Engineer: This site on a Haemonchus galectin mixes acidic and basic side chains with exposed backbone, so a nanobody has to replace the water around polar groups of both signs.

Target sequence: MFGGATSSSVEAFNVTTPNEVIVPDFNNGRRLRVVVVPLTTGDRFEINLRTHSETAMHFNPRFDEDTVVFNSTSGGDWQNEERVQMPFHRERVYTIEFVGQYGKIQTLINGVIFHDFNERLPSHEIRAIAMDGAVHIHSVIYV

Starting nanobody: QVQLVESGGGLVQPGRSLRLSCAASGYKLSGSYVAWYRQAPGKQRELVASIGSLGSTKYADSVKGRFTISRDNGKNTVYLQMNSLKPEDTAVYYCNVFSLQYWGQGTQVTVSS

In silico complex, binder last:
């Protein structure tokens, strides 16, 4: 809804969850920037980079496990998890960026590389991001 | 190959209930953002309810407290339980997955005496 632009740019502010924002033209060196504030309660939040039928990259901070889980789907089934130490504190502002690099999707937090996720599905087929869980989404900008 | 089939619509009297189903084949609804929309004749489609990948829900003000969206991953189906139906709920109801890219064919709900 909020990313209703018809061009190759996206700007959406105060995105209520659950929600999904269309992302055109992924994996061309541009940055998908999501500014978030994790909530005081709730176990988890997620940002999923979606193709038509699959999750190309699942980004899932889990406060209940003190871990960020990365994954993807194939035929709708979850594949192998990649786990990274939780970087988020509740009620703090973070800038999360997703960048399609040749053969991988790079995640940056506050401008610092957090994780490189090797592509399992072609990242140029990513068409949207879905957001849900214990998080306030301040903005989604595709720069 | 992806198919979404809405069902459960019908003609009912005001104050009654209906349960709509959106069954998917060729696509797993678990972990997806799924929304119900409705469209009355001569009007634009409007969002009624949505359910997110972690199970959070959101409702239009006009249906809040009367309608409940839910998901059964075992049946690959999303439901819209519609209670205390009013004539203004008369519309074709559509389910939608992946924002605007996959739509079902719709199921008619008519509320009249």
């Amino acid at each position: 809804m909020f990313g209703g632009a018809t061009s190759s740019s996206v700007e959406a502010f105060n995105v209520t969850t659950p929600n999904e924002v269309i992302v055109p033209d992924f994996n061309n060196g541009r940055r998908l920037r999501v500014v978030v504030v994790p909530l005081t309660t709730g176990d988890r939040f997620e940002i999923n980079l979606r193709t038509h039928s699959e999750t190309a990259m699942h980004f899932n901070p889990r406060f209940d496990e003190d871990t960020v889980v990365f994954n993807s789907t194939s035929g709708g089934d979850w594949q192998n998890e990649e786990r990274v130490q939780m970087p988020f504190h509740r009620e703090r502002v973070y800038t999360i960026e997703f960048v399609g690099q040749y053969g991988k999707i790079q995640t940056l937090i506050n401008g610092v590389i957090f994780h490189d996720f090797n592509e399992r599905l072609p990242s140029h087929e990513i068409r949207a991001i879905a957001m849900d869980g214990a998080v306030h989404i301040h903005s989604v900008i595709y720069v | 190959q992806v198919q979404l089939v809405e069902s459960g619509g019908g003609l009912v009297q005001p104050g009654r209930s209906l349960r709509l189903s959106c069954a998917a084949s060729g696509y797993k609804l678990s972990g997806s953002y799924v929304a119900w929309y409705r469209q009355a004749p001569g009007k634009q489609r409007e969002l009624v309810a949505s359910i997110g990948s972690l199970g959070s829900t959101k409702y239009a003000d006009s249906v809040k407290g009367r309608f409940t969206i839910s998901r059964d991953n075992g049946k690959n189906t999303v439901y819209l339980q519609m209670n205390s139906l009013k004539p203004e709920d008369t519309a074709v109801y559509y389910c939608n997955v992946f924002s605007l890219q996959y739509w079902g064919q719709g199921t008619q709900v008519t509320v009249s005496s």

Analyst: Every structure and outcome here is a computed prediction, with no assay behind it. Numbering runs sequentially along each chain, without an antibody scheme.

Engineer: Do S32D in CDR1 plus I51L and S53R in CDR2 reduce the binder's affinity?

Analyst: Yes, they reduce predicted affinity. D32 and R53 form salt bridges with target R50 and E46, respectively, while position 51 still only grazes target P18. Binder Y33 trades packing on target N19 and E20 for other contacts. No single mutation can be blamed.

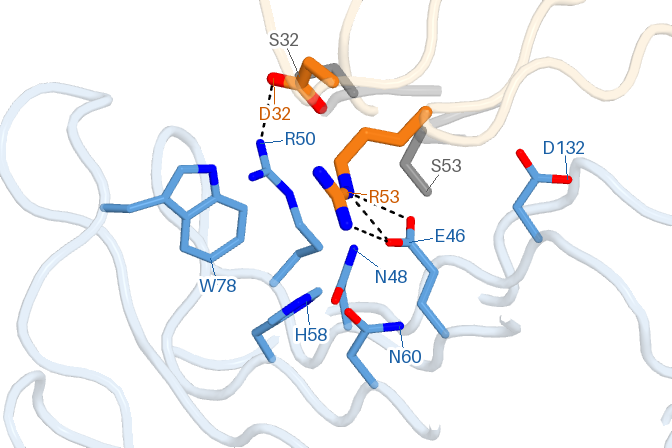
S53R and S32D near target E46, R50 and D132, with old side chains gray, new ones orange and target residues blue. Only one of the repeated predictions is pictured each time, with dashes for its possible hydrogen bonds; the text follows the consensus of the predictions, so the two can differ.

Engineer: Should I expect F98G in CDR3 to leave binding intact, or change it?

Analyst: Expect it intact, so the start remains the running best. Glycine gives up the ring's packing on target E20 and A128, which apparently contributes little.

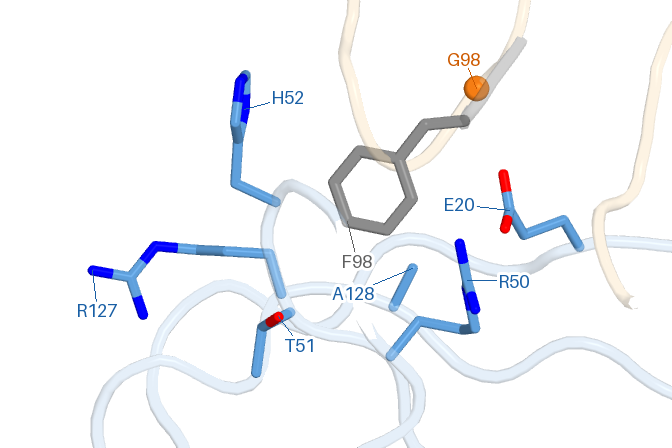
F98G near target E20 and A128.

Engineer: Would the Y27K variant, in CDR1, be a stronger or weaker candidate?

Analyst: Weaker, by prediction. Lysine still rests against target S53 but loses tyrosine's hydrogen bond to target R50, and its positive charge may be unwelcome near that arginine.

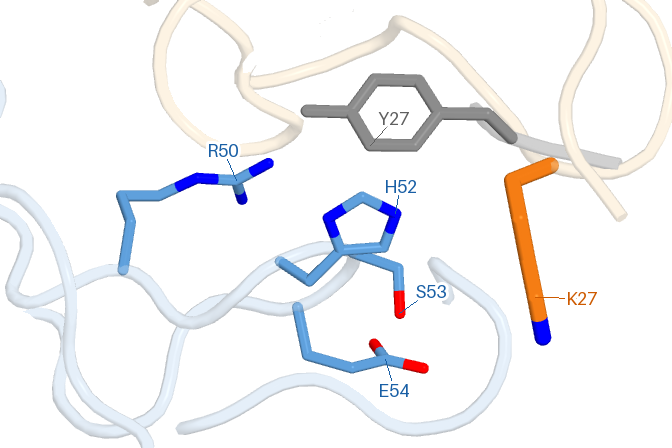
Y27K near target R50 and S53.

Engineer: Does S56Y in CDR2 reduce affinity?

Analyst: No, it raises predicted affinity and becomes the running best. Serine touches target P18 and hydrogen-bonds to target D132; tyrosine instead lies against target D132 and G133. Covering this surface with a broad ring seems to outweigh the lost bonds.

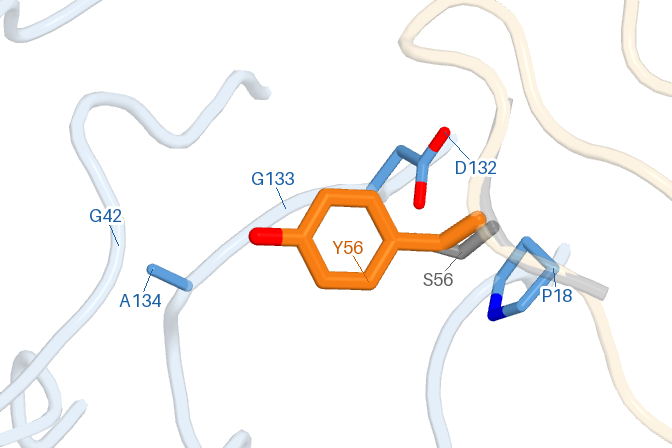
S56Y near target P18, D132 and G133.

Engineer: Should I expect K58L, also in CDR2, to change binding?

Analyst: Yes, expect a change for the worse. Lysine hydrogen-bonds to target T16 and the backbone of target P18. Leucine's side chain cannot donate those bonds and hardly reaches either residue.

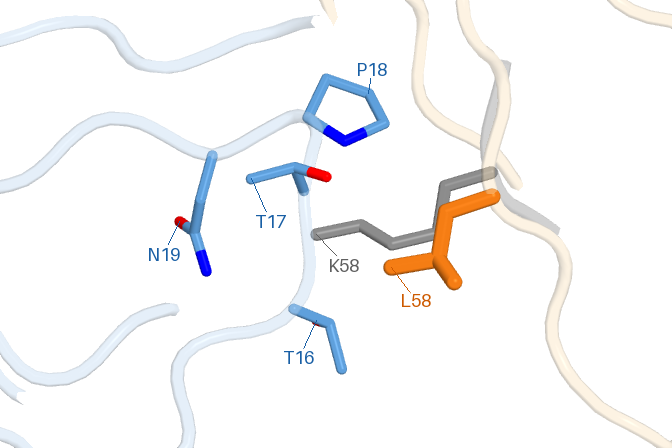
K58L near target T16 and P18.

Engineer: Would Y33R in CDR1 make a stronger or weaker candidate?

Analyst: Weaker, as modelled. Tyrosine spans target P18, N19 and E20, whereas arginine covers only the first two, despite its charge complementing E20. Binder S99 also loses its backbone hydrogen bond to that glutamate.

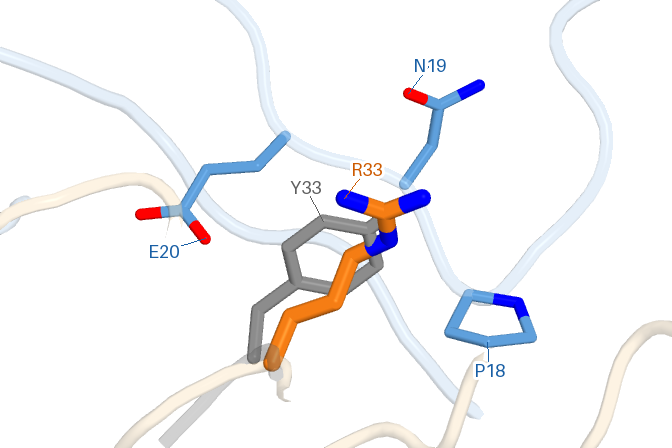
Y33R near target P18, N19 and E20.

Engineer: Do Y27Q, K28I and Y33D, together in CDR1, reduce affinity?

Analyst: Yes, predicted affinity falls. Position 27 loses its hydrogen bond to target R50, and position 28 its salt bridge to target D77. Binder I28, S30 and D33 gain hydrogen bonds, but D33 sits near the acidic target residues E46 and D132. Repulsion or the lost contacts could be responsible.

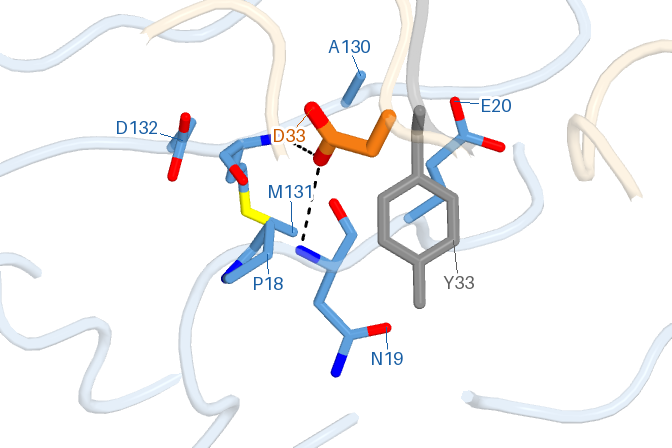
Y33D near target P18, N19, E20 and D132.

Engineer: Should I expect S99D in CDR3 to leave binding intact?

Analyst: No, expect it to worsen. Serine's backbone hydrogen bond to target E20 disappears, and aspartate brings a like charge beside that glutamate. A new salt bridge with target R50 apparently cannot compensate.

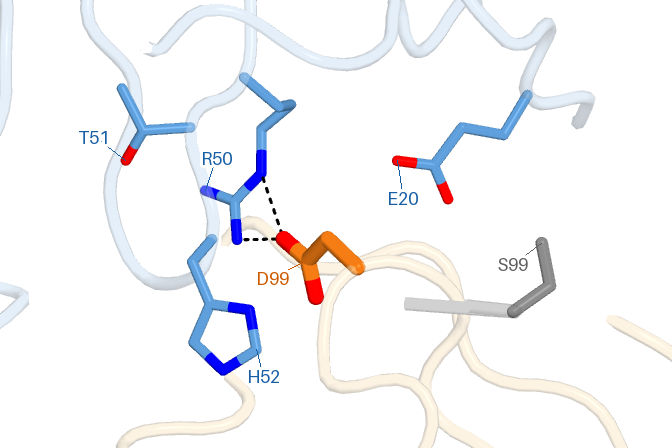
S99D near target E20 and R50, with the old binder laid onto the new pose.

Engineer: Would the F98R variant be stronger or weaker?

Analyst: Neither; it is predicted to be equivalent and is not kept. In the running best, phenylalanine leans on target T51, H52, R127 and A128. Arginine instead contacts target E20 and I22, bonding to the former's backbone. As with glycine, the ring seems dispensable.

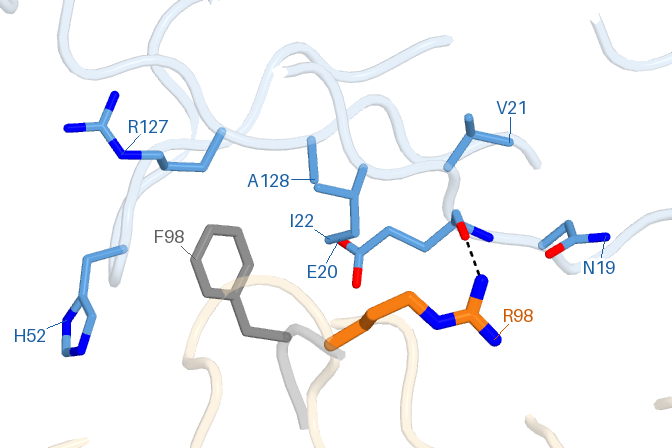
F98R near target E20, I22, H52 and R127.

Engineer: Does Y33E reduce affinity?

Analyst: Yes, computed affinity drops. Glutamate keeps the packing on target P18 and N19 and bonds to target E20's backbone, but puts two negative charges close together. Binder K58 and S99 also lose hydrogen bonds, to target T16 and E20 respectively.

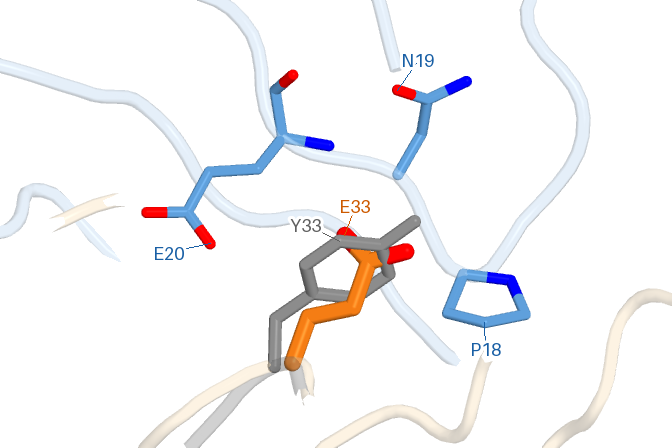
Y33E near target P18, N19 and E20.

Engineer: Should I expect G52A in CDR2 to leave binding intact, or change it?

Analyst: Expect a large change for the worse. Glycine only brushes target P18 and D132, yet with alanine no reliable binding arrangement emerges. Contacts therefore cannot explain it; perhaps the loop needs glycine's backbone freedom or lacks room for a methyl group.

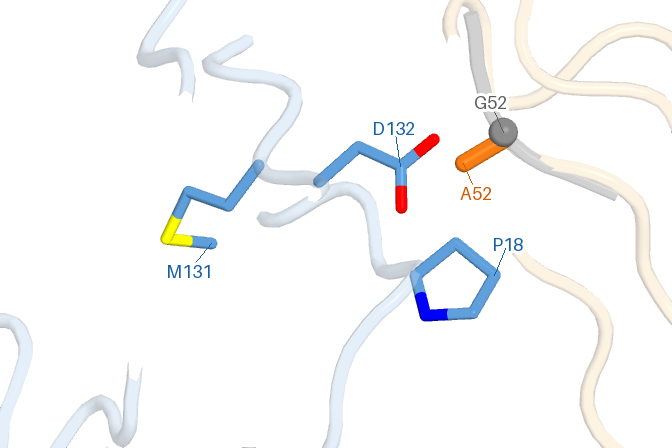
G52A near target P18, M131 and D132, with the variant laid onto the earlier pose.

Engineer: Would G31N in CDR1 give a stronger or weaker candidate?

Analyst: Stronger, by prediction, and it joins S56Y in the running best. Glycine scarcely meets target R50. Asparagine bonds to R50 through its backbone, hydrogen-bonds to target W78 and the backbone of target G76, and rests on W78. An amide, both donor and acceptor, plausibly suits this loop.

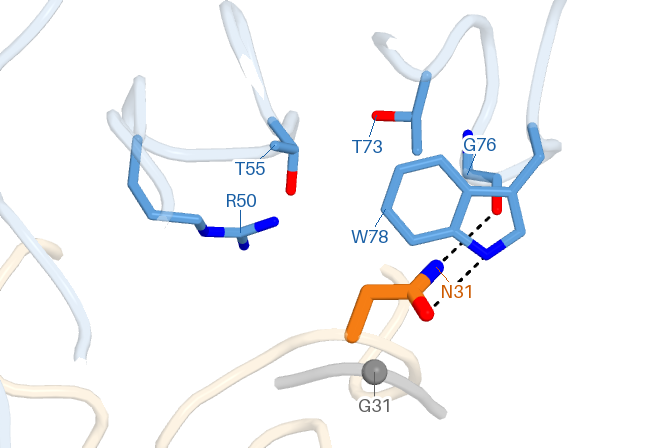
G31N near target R50, G76 and W78.

Engineer: Does Y56L reduce affinity?

Analyst: Yes, it lowers predicted affinity. Leucine touches the same target residues, D132 and G133, but binder L54 loses packing on target R44, and binder N31 its hydrogen bond to target W78. Hydrophobicity alone seems not to replace the ring.

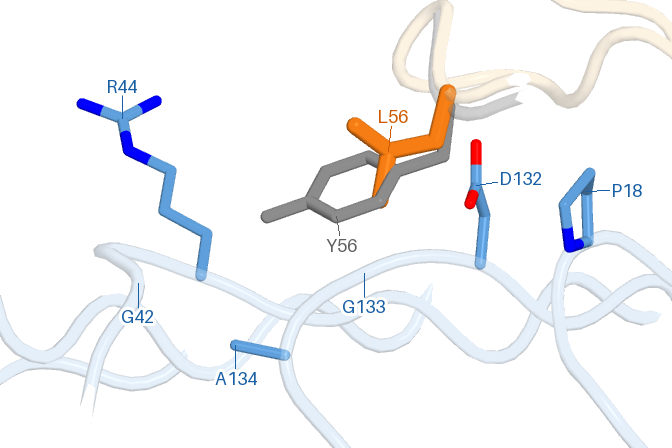
Y56L near target R44, D132 and G133.

Engineer: Should I expect Y56D to change binding?

Analyst: Yes, expect it to be far worse. Aspartate gains a hydrogen bond to target G133's backbone but replaces the ring with a negative charge beside target D132, which probably repels it. Binder L54 again loses target R44.

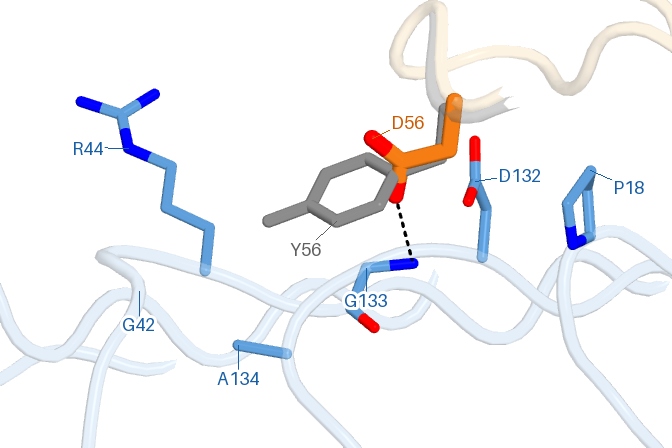
Y56D near target R44, D132 and G133.

Engineer: Would the Y33F variant be stronger or weaker?

Analyst: Neither, as modelled, so tyrosine stays. Phenylalanine preserves the packing across target P18, N19 and E20. Since the charged replacements all fare worse, the ring probably matters and the hydroxyl much less.

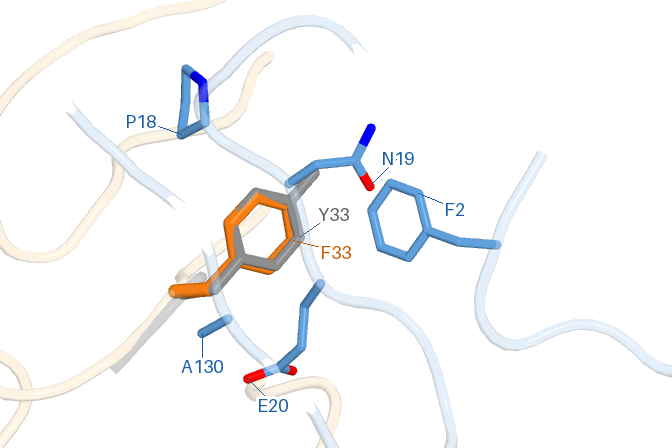
Y33F near target P18, N19 and E20.

Engineer: Do F98G, L100D and Q101E, together in CDR3, reduce affinity?

Analyst: No, they raise predicted affinity, and all enter the running best. G98 trades contacts with target E20 and I22 for a backbone hydrogen bond to target R127. Position 100 moves from target H52 to I22, while the previously unengaged position 101 bonds to H52. Both new acids form salt bridges with R127. Binder S99 gains a hydrogen bond, though binder N31 and K58 lose some bonding. Charge pairing is a plausible cause, but neither acid is tried alone.

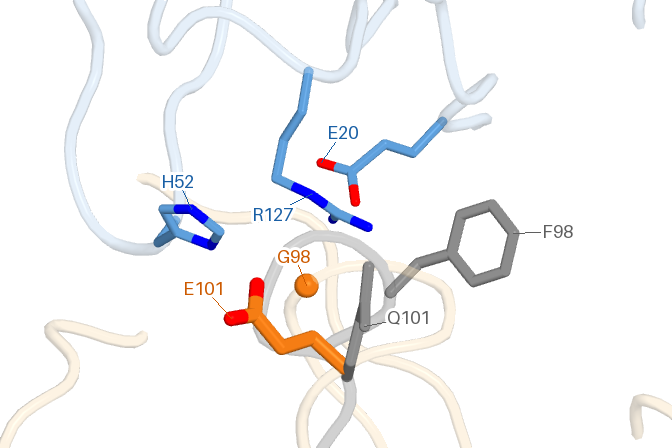
F98G and Q101E near target E20, H52 and R127, with the old binder laid onto the new pose.

Engineer: Should I expect S53F in CDR2 to leave binding intact?

Analyst: No, expect it to worsen. Phenylalanine keeps the backbone bond to target D132 and spreads over target E46, N48, R50 and A130, but loses serine's hydrogen bond to E46. A small hydroxyl seems to suit that carboxylate better than bulk.

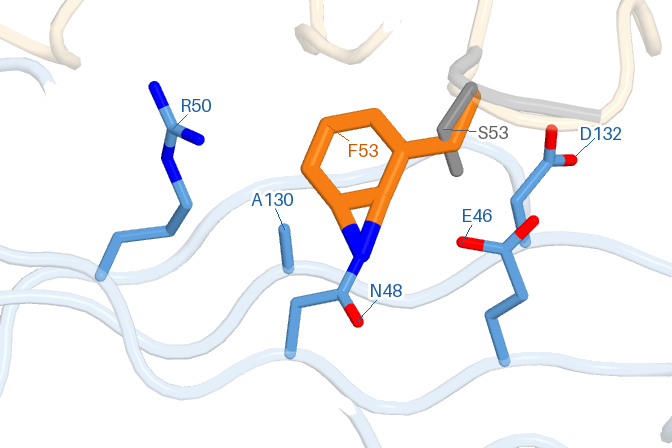
S53F near target E46, N48, R50 and D132.

Engineer: Which design comes out best overall?

Analyst: The one carrying G31N, S56Y, F98G, L100D and Q101E. It is predicted to bind far better than the start, with a confidently modelled interface.

Final sequence: QVQLVESGGGLVQPGRSLRLSCAASGYKLSNSYVAWYRQAPGKQRELVASIGSLGYTKYADSVKGRFTISRDNGKNTVYLQMNSLKPEDTAVYYCNVGSDEYWGQGTQVTVSS

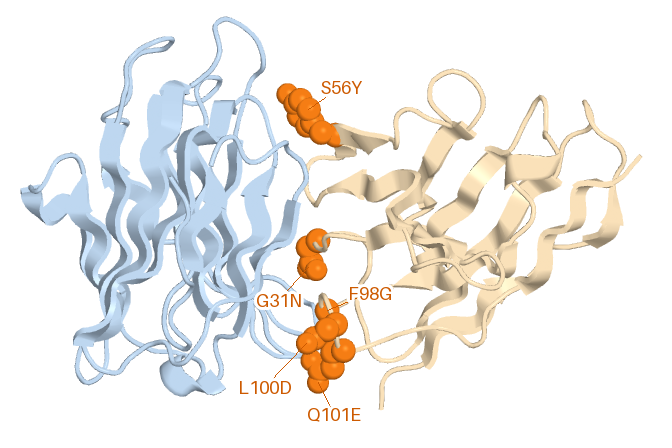
The final complex, target pale blue and binder pale orange, with side chains that differ from the start as orange spheres.

Engineer: What does this target want from a binder?

Analyst: The predictions favor aromatic rings at binder positions 33 and 56, over the target's P18 to E20 stretch and its D132 and G133. In CDR2 they favor glycine at 52, serine at 53 for target E46, and lysine at 58 for target T16 and P18, while the backbone of 53 to 55 holds target D132.

In CDR1, they favor tyrosine at 27 for target R50 and asparagine at 31 for target G76 and W78. In CDR3, position 98 is tolerant, serine at 99 suits target E20, and acids at 100 and 101, introduced alongside G98, pair with target R127.

They argue against enlarging binder G52, bulk at 53, charge at 33, and acids at 56 or 99, where the target already presents its own negative charge.